The target was the endoplasmic reticulum-type signal peptidase from Paenibacillus.

Target sequence: MLASKGYVDIPSHGVSMFPLIRTGNICRFEPFSAERLQAGDILLYLSDKGVLVGHRYCRQTRENGRTLFICKGDSQDYDDPPLTSEQLLGRLVSIRKGRVELRADGLLLAGWGKIIIRLPLLSTGIHWYLRAARKLRGMKAVT

Starting nanobody (VHH), numbered sequentially along the chain: DVQLQASGGGSVQAGGSLRLSCVASQNISSFITMGWYRQVPGSQRERVALILDDWLLYAGSVEGRFTISRDNAKNSIYLQMNNLKPEDSAVYYCRASRGGSYWGQGTQVTVSS

Predicted structure:
Amino acid sequence: MLASKGYVDIPSHGVSMFPLIRTGNICRFEPFSAERLQAGDILLYLSDKGVLVGHRYCRQTRENGRTLFICKGDSQDYDDPPLTSEQLLGRLVSIRKGRVELRADGLLLAGWGKIIIRLPLLSTGIHWYLRAARKLRGMKAVT
Amino acid sequence: DVQLQASGGGSVQAGGSLRLSCVASQNISSFITMGWYRQVPGSQRERVALILDDWLLYAGSVEGRFTISRDNAKNSIYLQMNNLKPEDSAVYYCRASRGGSYWGQGTQVTVSS
């Protein structure tokens, strides 16, 4: 039958991972071990509503004896709903931006991941920047 | 408005095999994910196997024993379960997702020691 290729390529949509991941970038995800997750990794997960989401892993928490995983978009100032291990599908290994491929373990992507997790006001700043930029584009479109 | 109908459950002795089938009412090539989940009474439903594009994912407890597959012409997905163990006893559900989730009715699998 079909042989698994050990990874999946997901085109990015929206702005939740702005500025590093933008609409049209191709994100490659691979299997991972939960014991080897590090804050700042980007996870592919299946939401409770059945939507695929690629967001940044922040931390674990425990609720009623269960381990839950907390992810967030880089441009969001709030956490995603907590995730169970069964919802986690893969970990980002590379981003293809046209002909350029950036590796998740490279200095740029790994460094950004550590910074954005440690400085939550940066996500807030990105959020307000995107809100202001959308407003300016709306003003330009008025004729 | 998608309907999924799971079948193929039953009782077997440990070491036996079963094949679960799930037939969709619509073209399965339009779904982003398809998979099998199982639930024991009193426990959370857990993912057993998932198809995402050409990527096949298995729970660690079933890897090497179970195989998920699909047949687009028959609008069906399958779970071949080999070397069954008593801890595999559960109600098995198929799921398909396309911006929302659709669940089949469960089919009981019982493995005797």

No binder described here was made or assayed, so all structures and binding effects are computed predictions.

The first variant was I32V/D54E/S101W. Binder Ile32 in CDR1 rested on target Leu52, Asp54 in CDR2 formed a salt bridge with target Lys5, and Ser101 in CDR3 grazed target Lys49 and Gly50. This variant was predicted to bind about as tightly as the start, which remained the working design. Val32 and Glu54 preserved the old contacts. Trp101 lay against target Leu46 and Asp48 through Gly50 and hydrogen-bonded to the Ser47 and Asp48 backbone, additions that brought no evident net benefit.

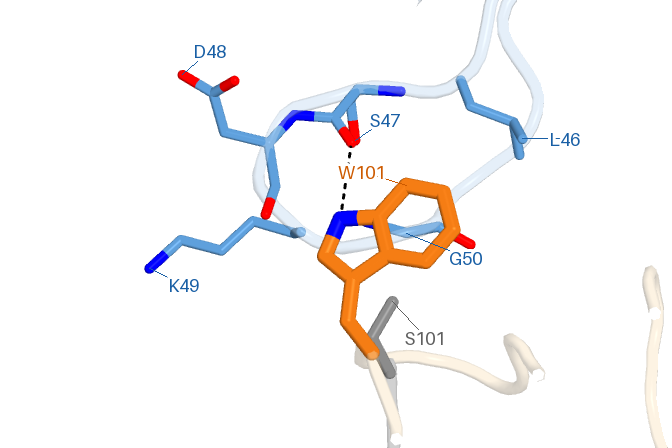
S101W beside target Leu46 through Gly50, with the old side chain gray, the new one orange and target residues blue. In every panel, a dashed line is a polar contact in that particular model; the discussion ignores those that don't recur across predictions.

S101H changed only the serine that grazed target Lys49 and Gly50. With this mutation, the working design was outperformed in the prediction, and His101 was carried forward. It packed against target Leu46, Asp48 and Gly50 and hydrogen-bonded to the Ser47 and Asp48 backbone, while binder Ser97 eased off target Gly50. A compact polar ring probably suited this loop by offering both packing surface and hydrogen bonds.

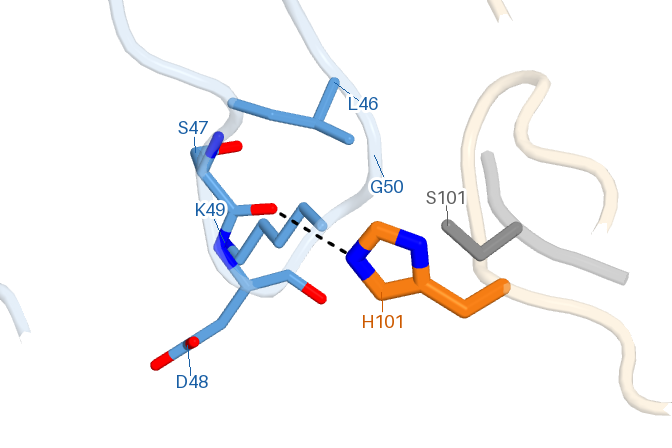
S101H beside target Leu46 through Gly50.

S29D/H101S altered binder Ser29, which had no lasting contact, and the histidine bonded to the target loop. For this binder, the pair greatly hindered predicted binding. Asp29 found no partner, and Ser101 only brushed the loop, although binder Asp54 regained its salt bridge to target Lys5. Losing the histidine's packing and hydrogen bonds was the likely cost.

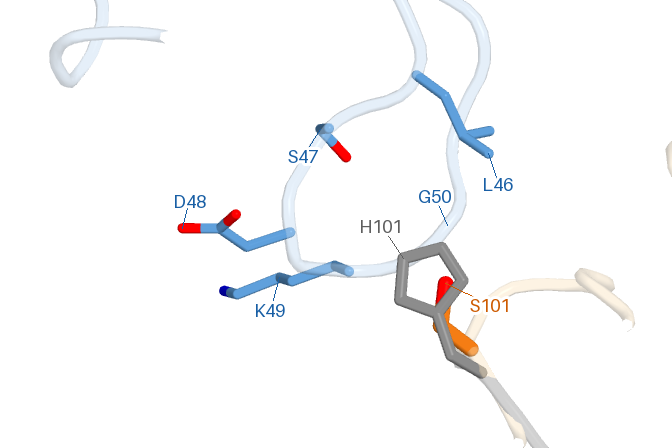
H101S with target Leu46 through Gly50.

G100S replaced a CDR3 glycine whose backbone hydrogen-bonded to that of target Lys49. The variant was predicted to bind about as tightly as the working design and was not kept. Ser100 made the same bond, presumably because a main-chain interaction could tolerate a small side chain.

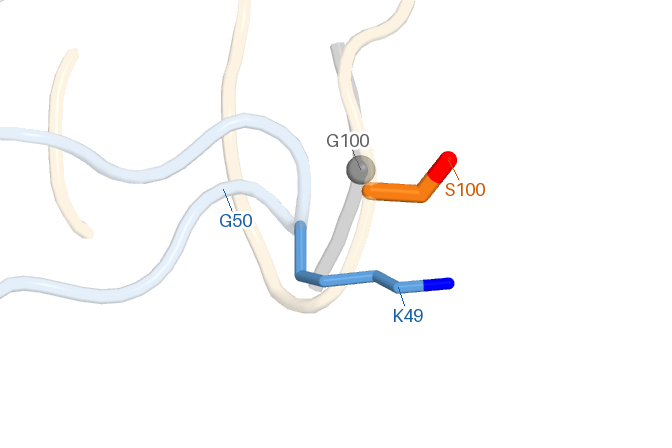
G100S near target Lys49 and Gly50.

L52N changed the binder's CDR2 leucine, which sat against target Val8 and Leu52. The working design remained by far the better predicted binder. The variant could not be placed reliably on the target. A polar amide was probably a poor substitute beside two hydrophobic side chains that offered it no hydrogen bonds.

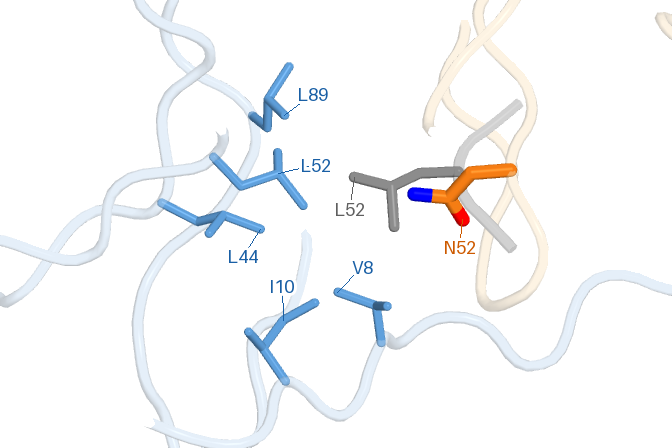
L52N laid onto the earlier design's pose, with target Val8, Ile10, Leu44, Leu52 and Leu89.

In D53T/G99L/H101R, binder Asp53 had lacked a steady partner, Gly99 had skimmed target Lys49 and Gly50, and His101 had gripped that same loop. Together the mutations severely hindered modelled binding. No dependable pose emerged. Removing the histidine or crowding CDR3 with leucine could have been responsible, but their effects were not separated.

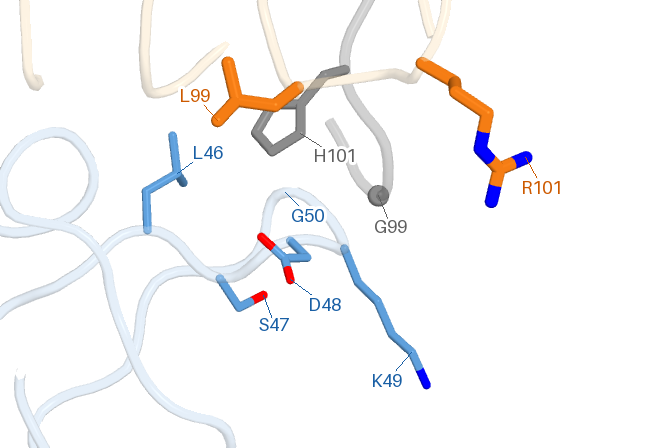
H101R and G99L laid onto the earlier design's pose, beside target Leu46 through Gly50.

D54E/W55I/S97L came next. Binder Trp55 spanned target Gly6, Tyr7, Val8, Glu30, Pro31 and Leu89, whereas Asp54 lightly touched target Ala3 through Lys5, and Ser97 brushed target Leu46 and Gly50. The variant was predicted to bind far less tightly than the working design. Its placement was uncertain. Isoleucine probably could not cover the indole's broad footprint, though Leu97 may also have interfered.

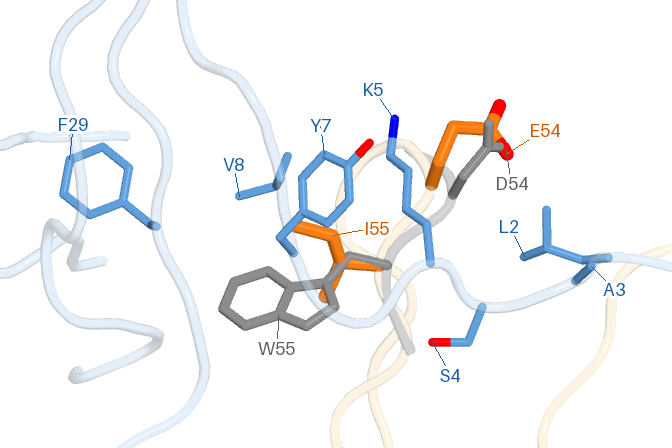
W55I and D54E laid onto the earlier design's pose, with target residues including Lys5, Tyr7 and Val8.

S97N altered just the CDR3 serine that brushed target Leu46 and Gly50. This left the working design much the stronger binder in the prediction. No trustworthy arrangement of the complex was found. The serine's faint contacts did not explain so large a loss, although a small residue may have fitted more easily.

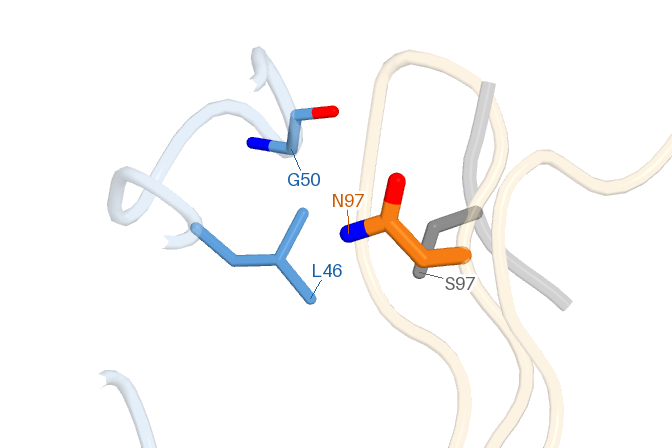
S97N beside target Leu46 and Gly50.

R98H replaced a CDR3 arginine that just reached target Gly50. For this binder, the mutation was neutral for predicted binding and was not retained. His98 made the same glancing contact, suggesting that neither side chain contributed much.

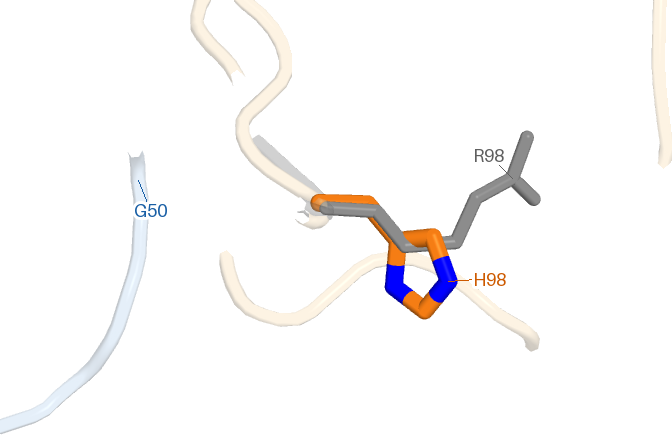
R98H near target Gly50.

I32T/D54M/L56S changed binder Ile32, on target Leu52; Asp54, loosely beside target Ala3 through Lys5; and Leu56, against target Leu2 and Ser4. The variant was predicted to bind less tightly than the working design. Thr32 kept its contact, but Met54 had no steady partner, Ser56 merely grazed target Lys5, and binder His101 stopped packing against target Gly50. Reduced hydrophobic bulk at position 56 was one plausible cause.

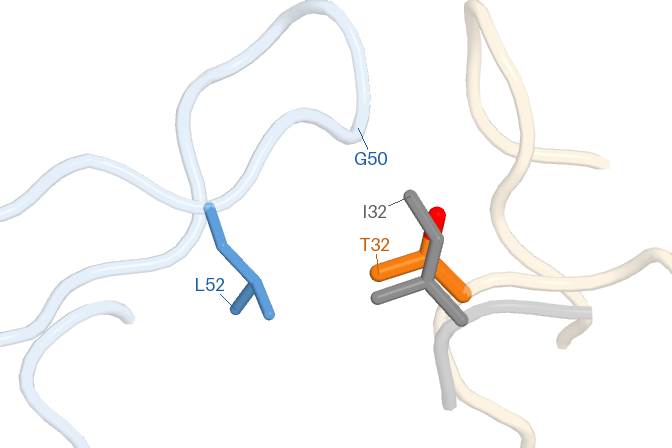
I32T with target Gly50 and Leu52.

D54G removed the CDR2 side chain that lightly touched target Ala3 through Lys5. The working design was matched as a predicted binder and stayed unchanged. Gly54 still grazed target Ser4 and Lys5, while binder Leu57 lost its packing against target Leu89. The aspartate apparently added little in this setting.

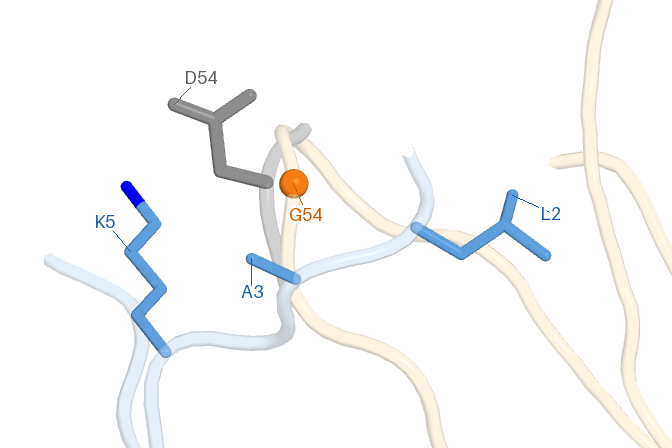
D54G near target Leu2, Ala3 and Lys5.

D53R/L56F/A59F lay entirely in CDR2, where Leu56 touched target Leu2 and Ser4, and Asp53 and Ala59 had no persistent contacts. The combination helped predicted binding, and all three mutations were adopted. Arg53 skimmed target Val8 through Pro11, Phe56 rested on target Ser4, and Phe59 had no steady partner. Framework Arg47 gained packing and a salt bridge with target Glu86, and binder Asp54 paired again with target Lys5, while binder Leu57 left target Leu89. The benefit may have come from a resettling of the interface, with no single mutation clearly responsible.

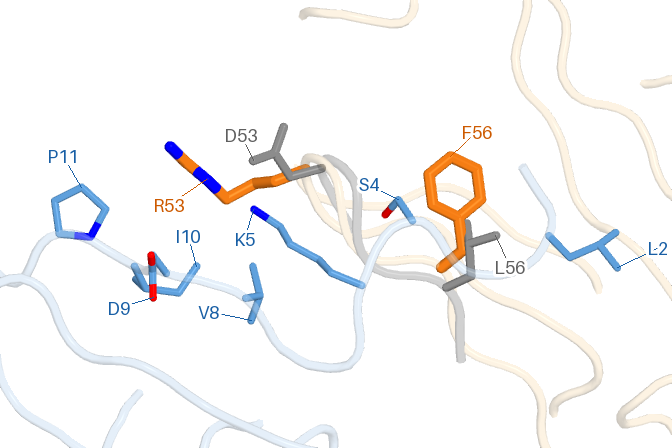
L56F and D53R with target Leu2, Ser4, Lys5 and Val8 through Pro11.

L52P replaced the CDR2 leucine, which now leaned on target Leu52. The variant was predicted to bind less tightly than the working design. Pro52 contacted target Leu52 and Leu89, and neighbouring binder residues added packing, but the Asp54 salt bridge to target Lys5 and a backbone hydrogen bond between binder Gly99 and target Gly50 disappeared. Proline's rigid backbone may have shifted the fit enough to outweigh the extra contacts.

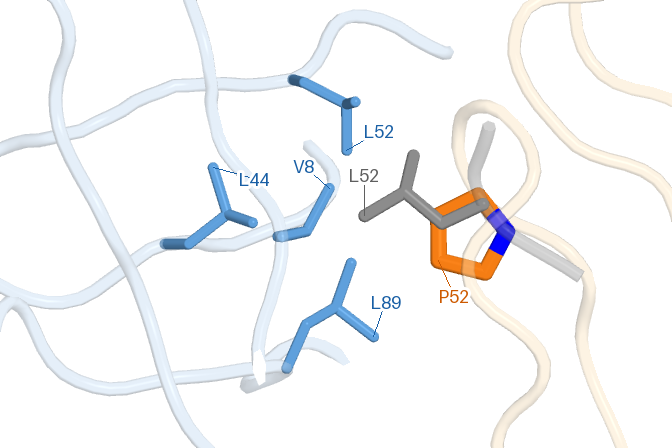
L52P with target Val8, Leu44, Leu52 and Leu89.

L50S/W55Y changed binder Leu50, which just reached target Leu89, and Trp55, which covered target Lys5, Tyr7, Val8, Glu30, Pro31 and Leu89 and hydrogen-bonded to the Lys5 backbone. The working design remained much the better computed binder. The variant had no reliable placement. Tyrosine, though aromatic, may have failed to reproduce the indole's shape and hydrogen bond, but Ser50 could have shared the blame.

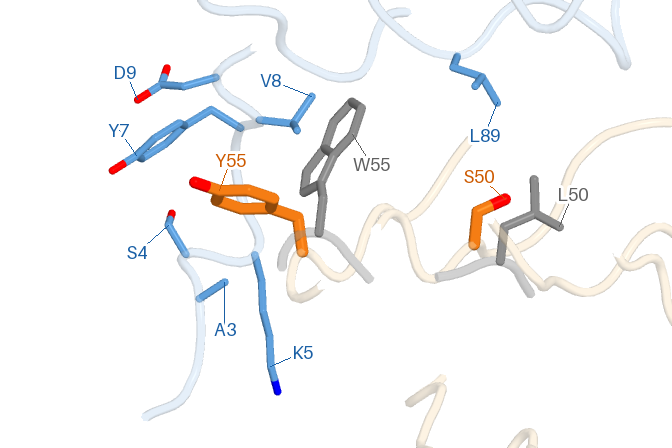
W55Y and L50S with target residues including Lys5, Tyr7, Val8 and Leu89.

S29E/F56L/S97N involved binder Ser29, still without a partner; Phe56, on target Ser4; and Ser97, now against target Leu46. This set greatly hindered predicted binding. Glu29 made no lasting contact, Leu56 packed against and hydrogen-bonded to target Ser4, and Asn97 lay on target Gly50. Binder Gly99 lost its backbone bond to target Gly50, and binder His101 traded its bond to target Ser47 for one to Gly50. Given the earlier result with S97N alone, a disturbance of CDR3 by asparagine was the likeliest cause.

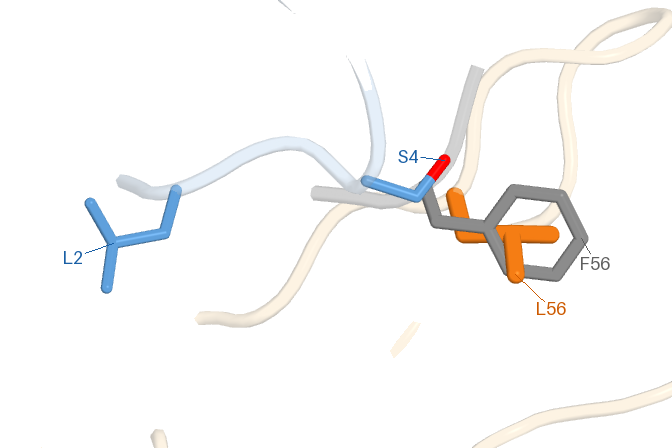
F56L beside target Leu2 and Ser4.

T33L/R95Y replaced Thr33 in CDR1 and Arg95 in CDR3, both in slight contact with target Leu46. The variant was predicted to bind more tightly and became the working design. Tyr95 packed against target Leu46, and Leu33 grazed target Leu52 and Leu89. Binder Ser97 and His101 gained hydrogen bonds to the target Gly50 backbone as Gly99 lost its own, and His101 left target Leu46 and Ser47 while adding packing against Lys49. An aromatic ring probably suited the target leucine better than a charged group, although the two mutations were not separated.

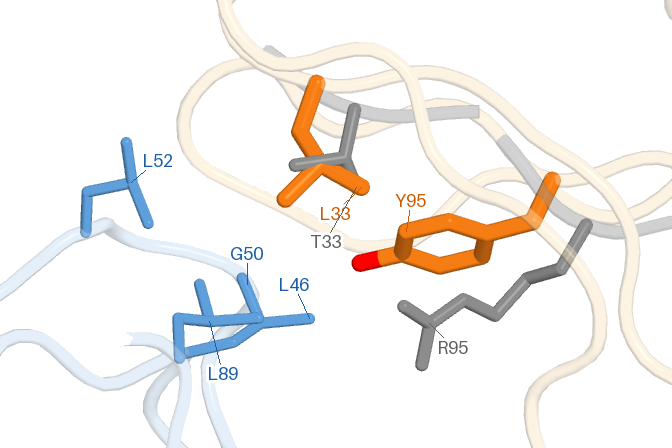
R95Y and T33L with target Leu46, Gly50, Leu52 and Leu89.

I32P/W55R/G100K altered binder Ile32, on target Leu52; Trp55, spread across target Ala3, Lys5, Tyr7, Val8, Glu30 and Pro31; and Gly100, backbone-bonded to target Lys49. The working design stayed far ahead in predicted binding. The complex could not be modelled with confidence. Loss of the indole was again a likely cause, though proline could also have distorted CDR1.

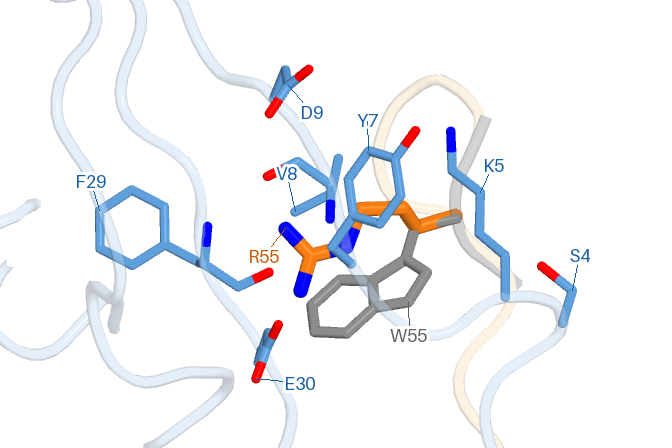
W55R laid onto the earlier design's pose, with target residues including Lys5, Tyr7, Val8 and Glu30.

L57I/Y95E changed binder Leu57, against target Met1 and Ala3, and Tyr95, against target Leu46. The pair strongly hindered modelled binding. Ile57 retained only target Met1, and Glu95 had no stable contact. Binder Leu33 picked up target Leu46, but Arg47 lost its salt bridge to target Glu86 and hydrogen bonds to Ser85 and Glu86. A carboxylate was probably a poor partner for the target leucine, though Ile57 may have contributed.

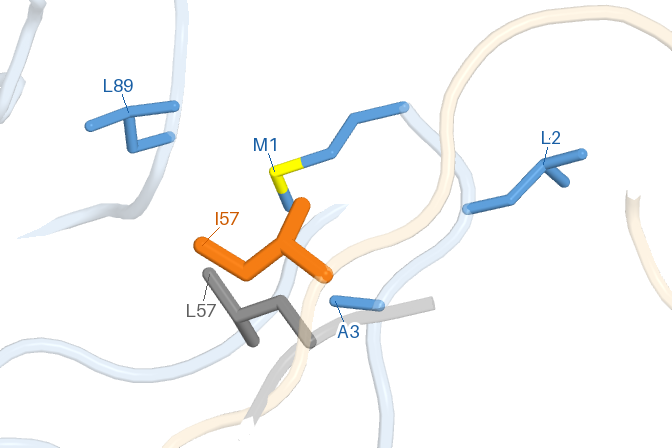
L57I with target Met1, Leu2, Ala3 and Leu89.

The best design overall carried T33L/D53R/L56F/A59F/R95Y/S101H. It was predicted to bind far better than the start, with a confidently modelled interface.

Final sequence: DVQLQASGGGSVQAGGSLRLSCVASQNISSFILMGWYRQVPGSQRERVALILRDWFLYFGSVEGRFTISRDNAKNSIYLQMNNLKPEDSAVYYCYASRGGHYWGQGTQVTVSS

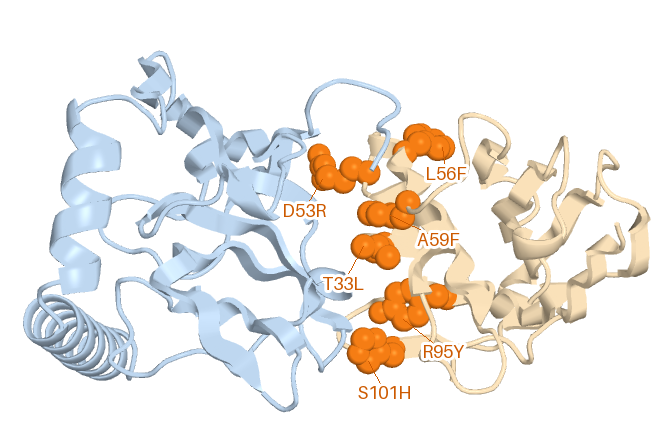
The final complex, with the target pale blue, the binder pale orange and side chains that differ from the start as orange spheres.

The predictions favored a binder that held the target's N-terminal stretch with CDR2 and its Leu46 to Gly50 segment with CDR3, while framework Arg47 paired with target Glu86. In CDR2, that meant a broad indole at 55, a hydrophobic leucine at 52 and probably a bulky nonpolar residue at 56. In the final model, binder Arg53 also lay along target Val8 through Ile10, and Phe59 against target Met1. In CDR3, the predictions favored histidine at 101 for packing and hydrogen bonds to the target backbone, a small serine at 97, and tyrosine at 95, introduced together with Leu33. Binder positions 54, 98 and 100 tolerated the single mutations tried. The predictions disfavored asparagine or proline at 52, larger side chains at 97, and every combination that removed Trp55, Tyr95 or His101.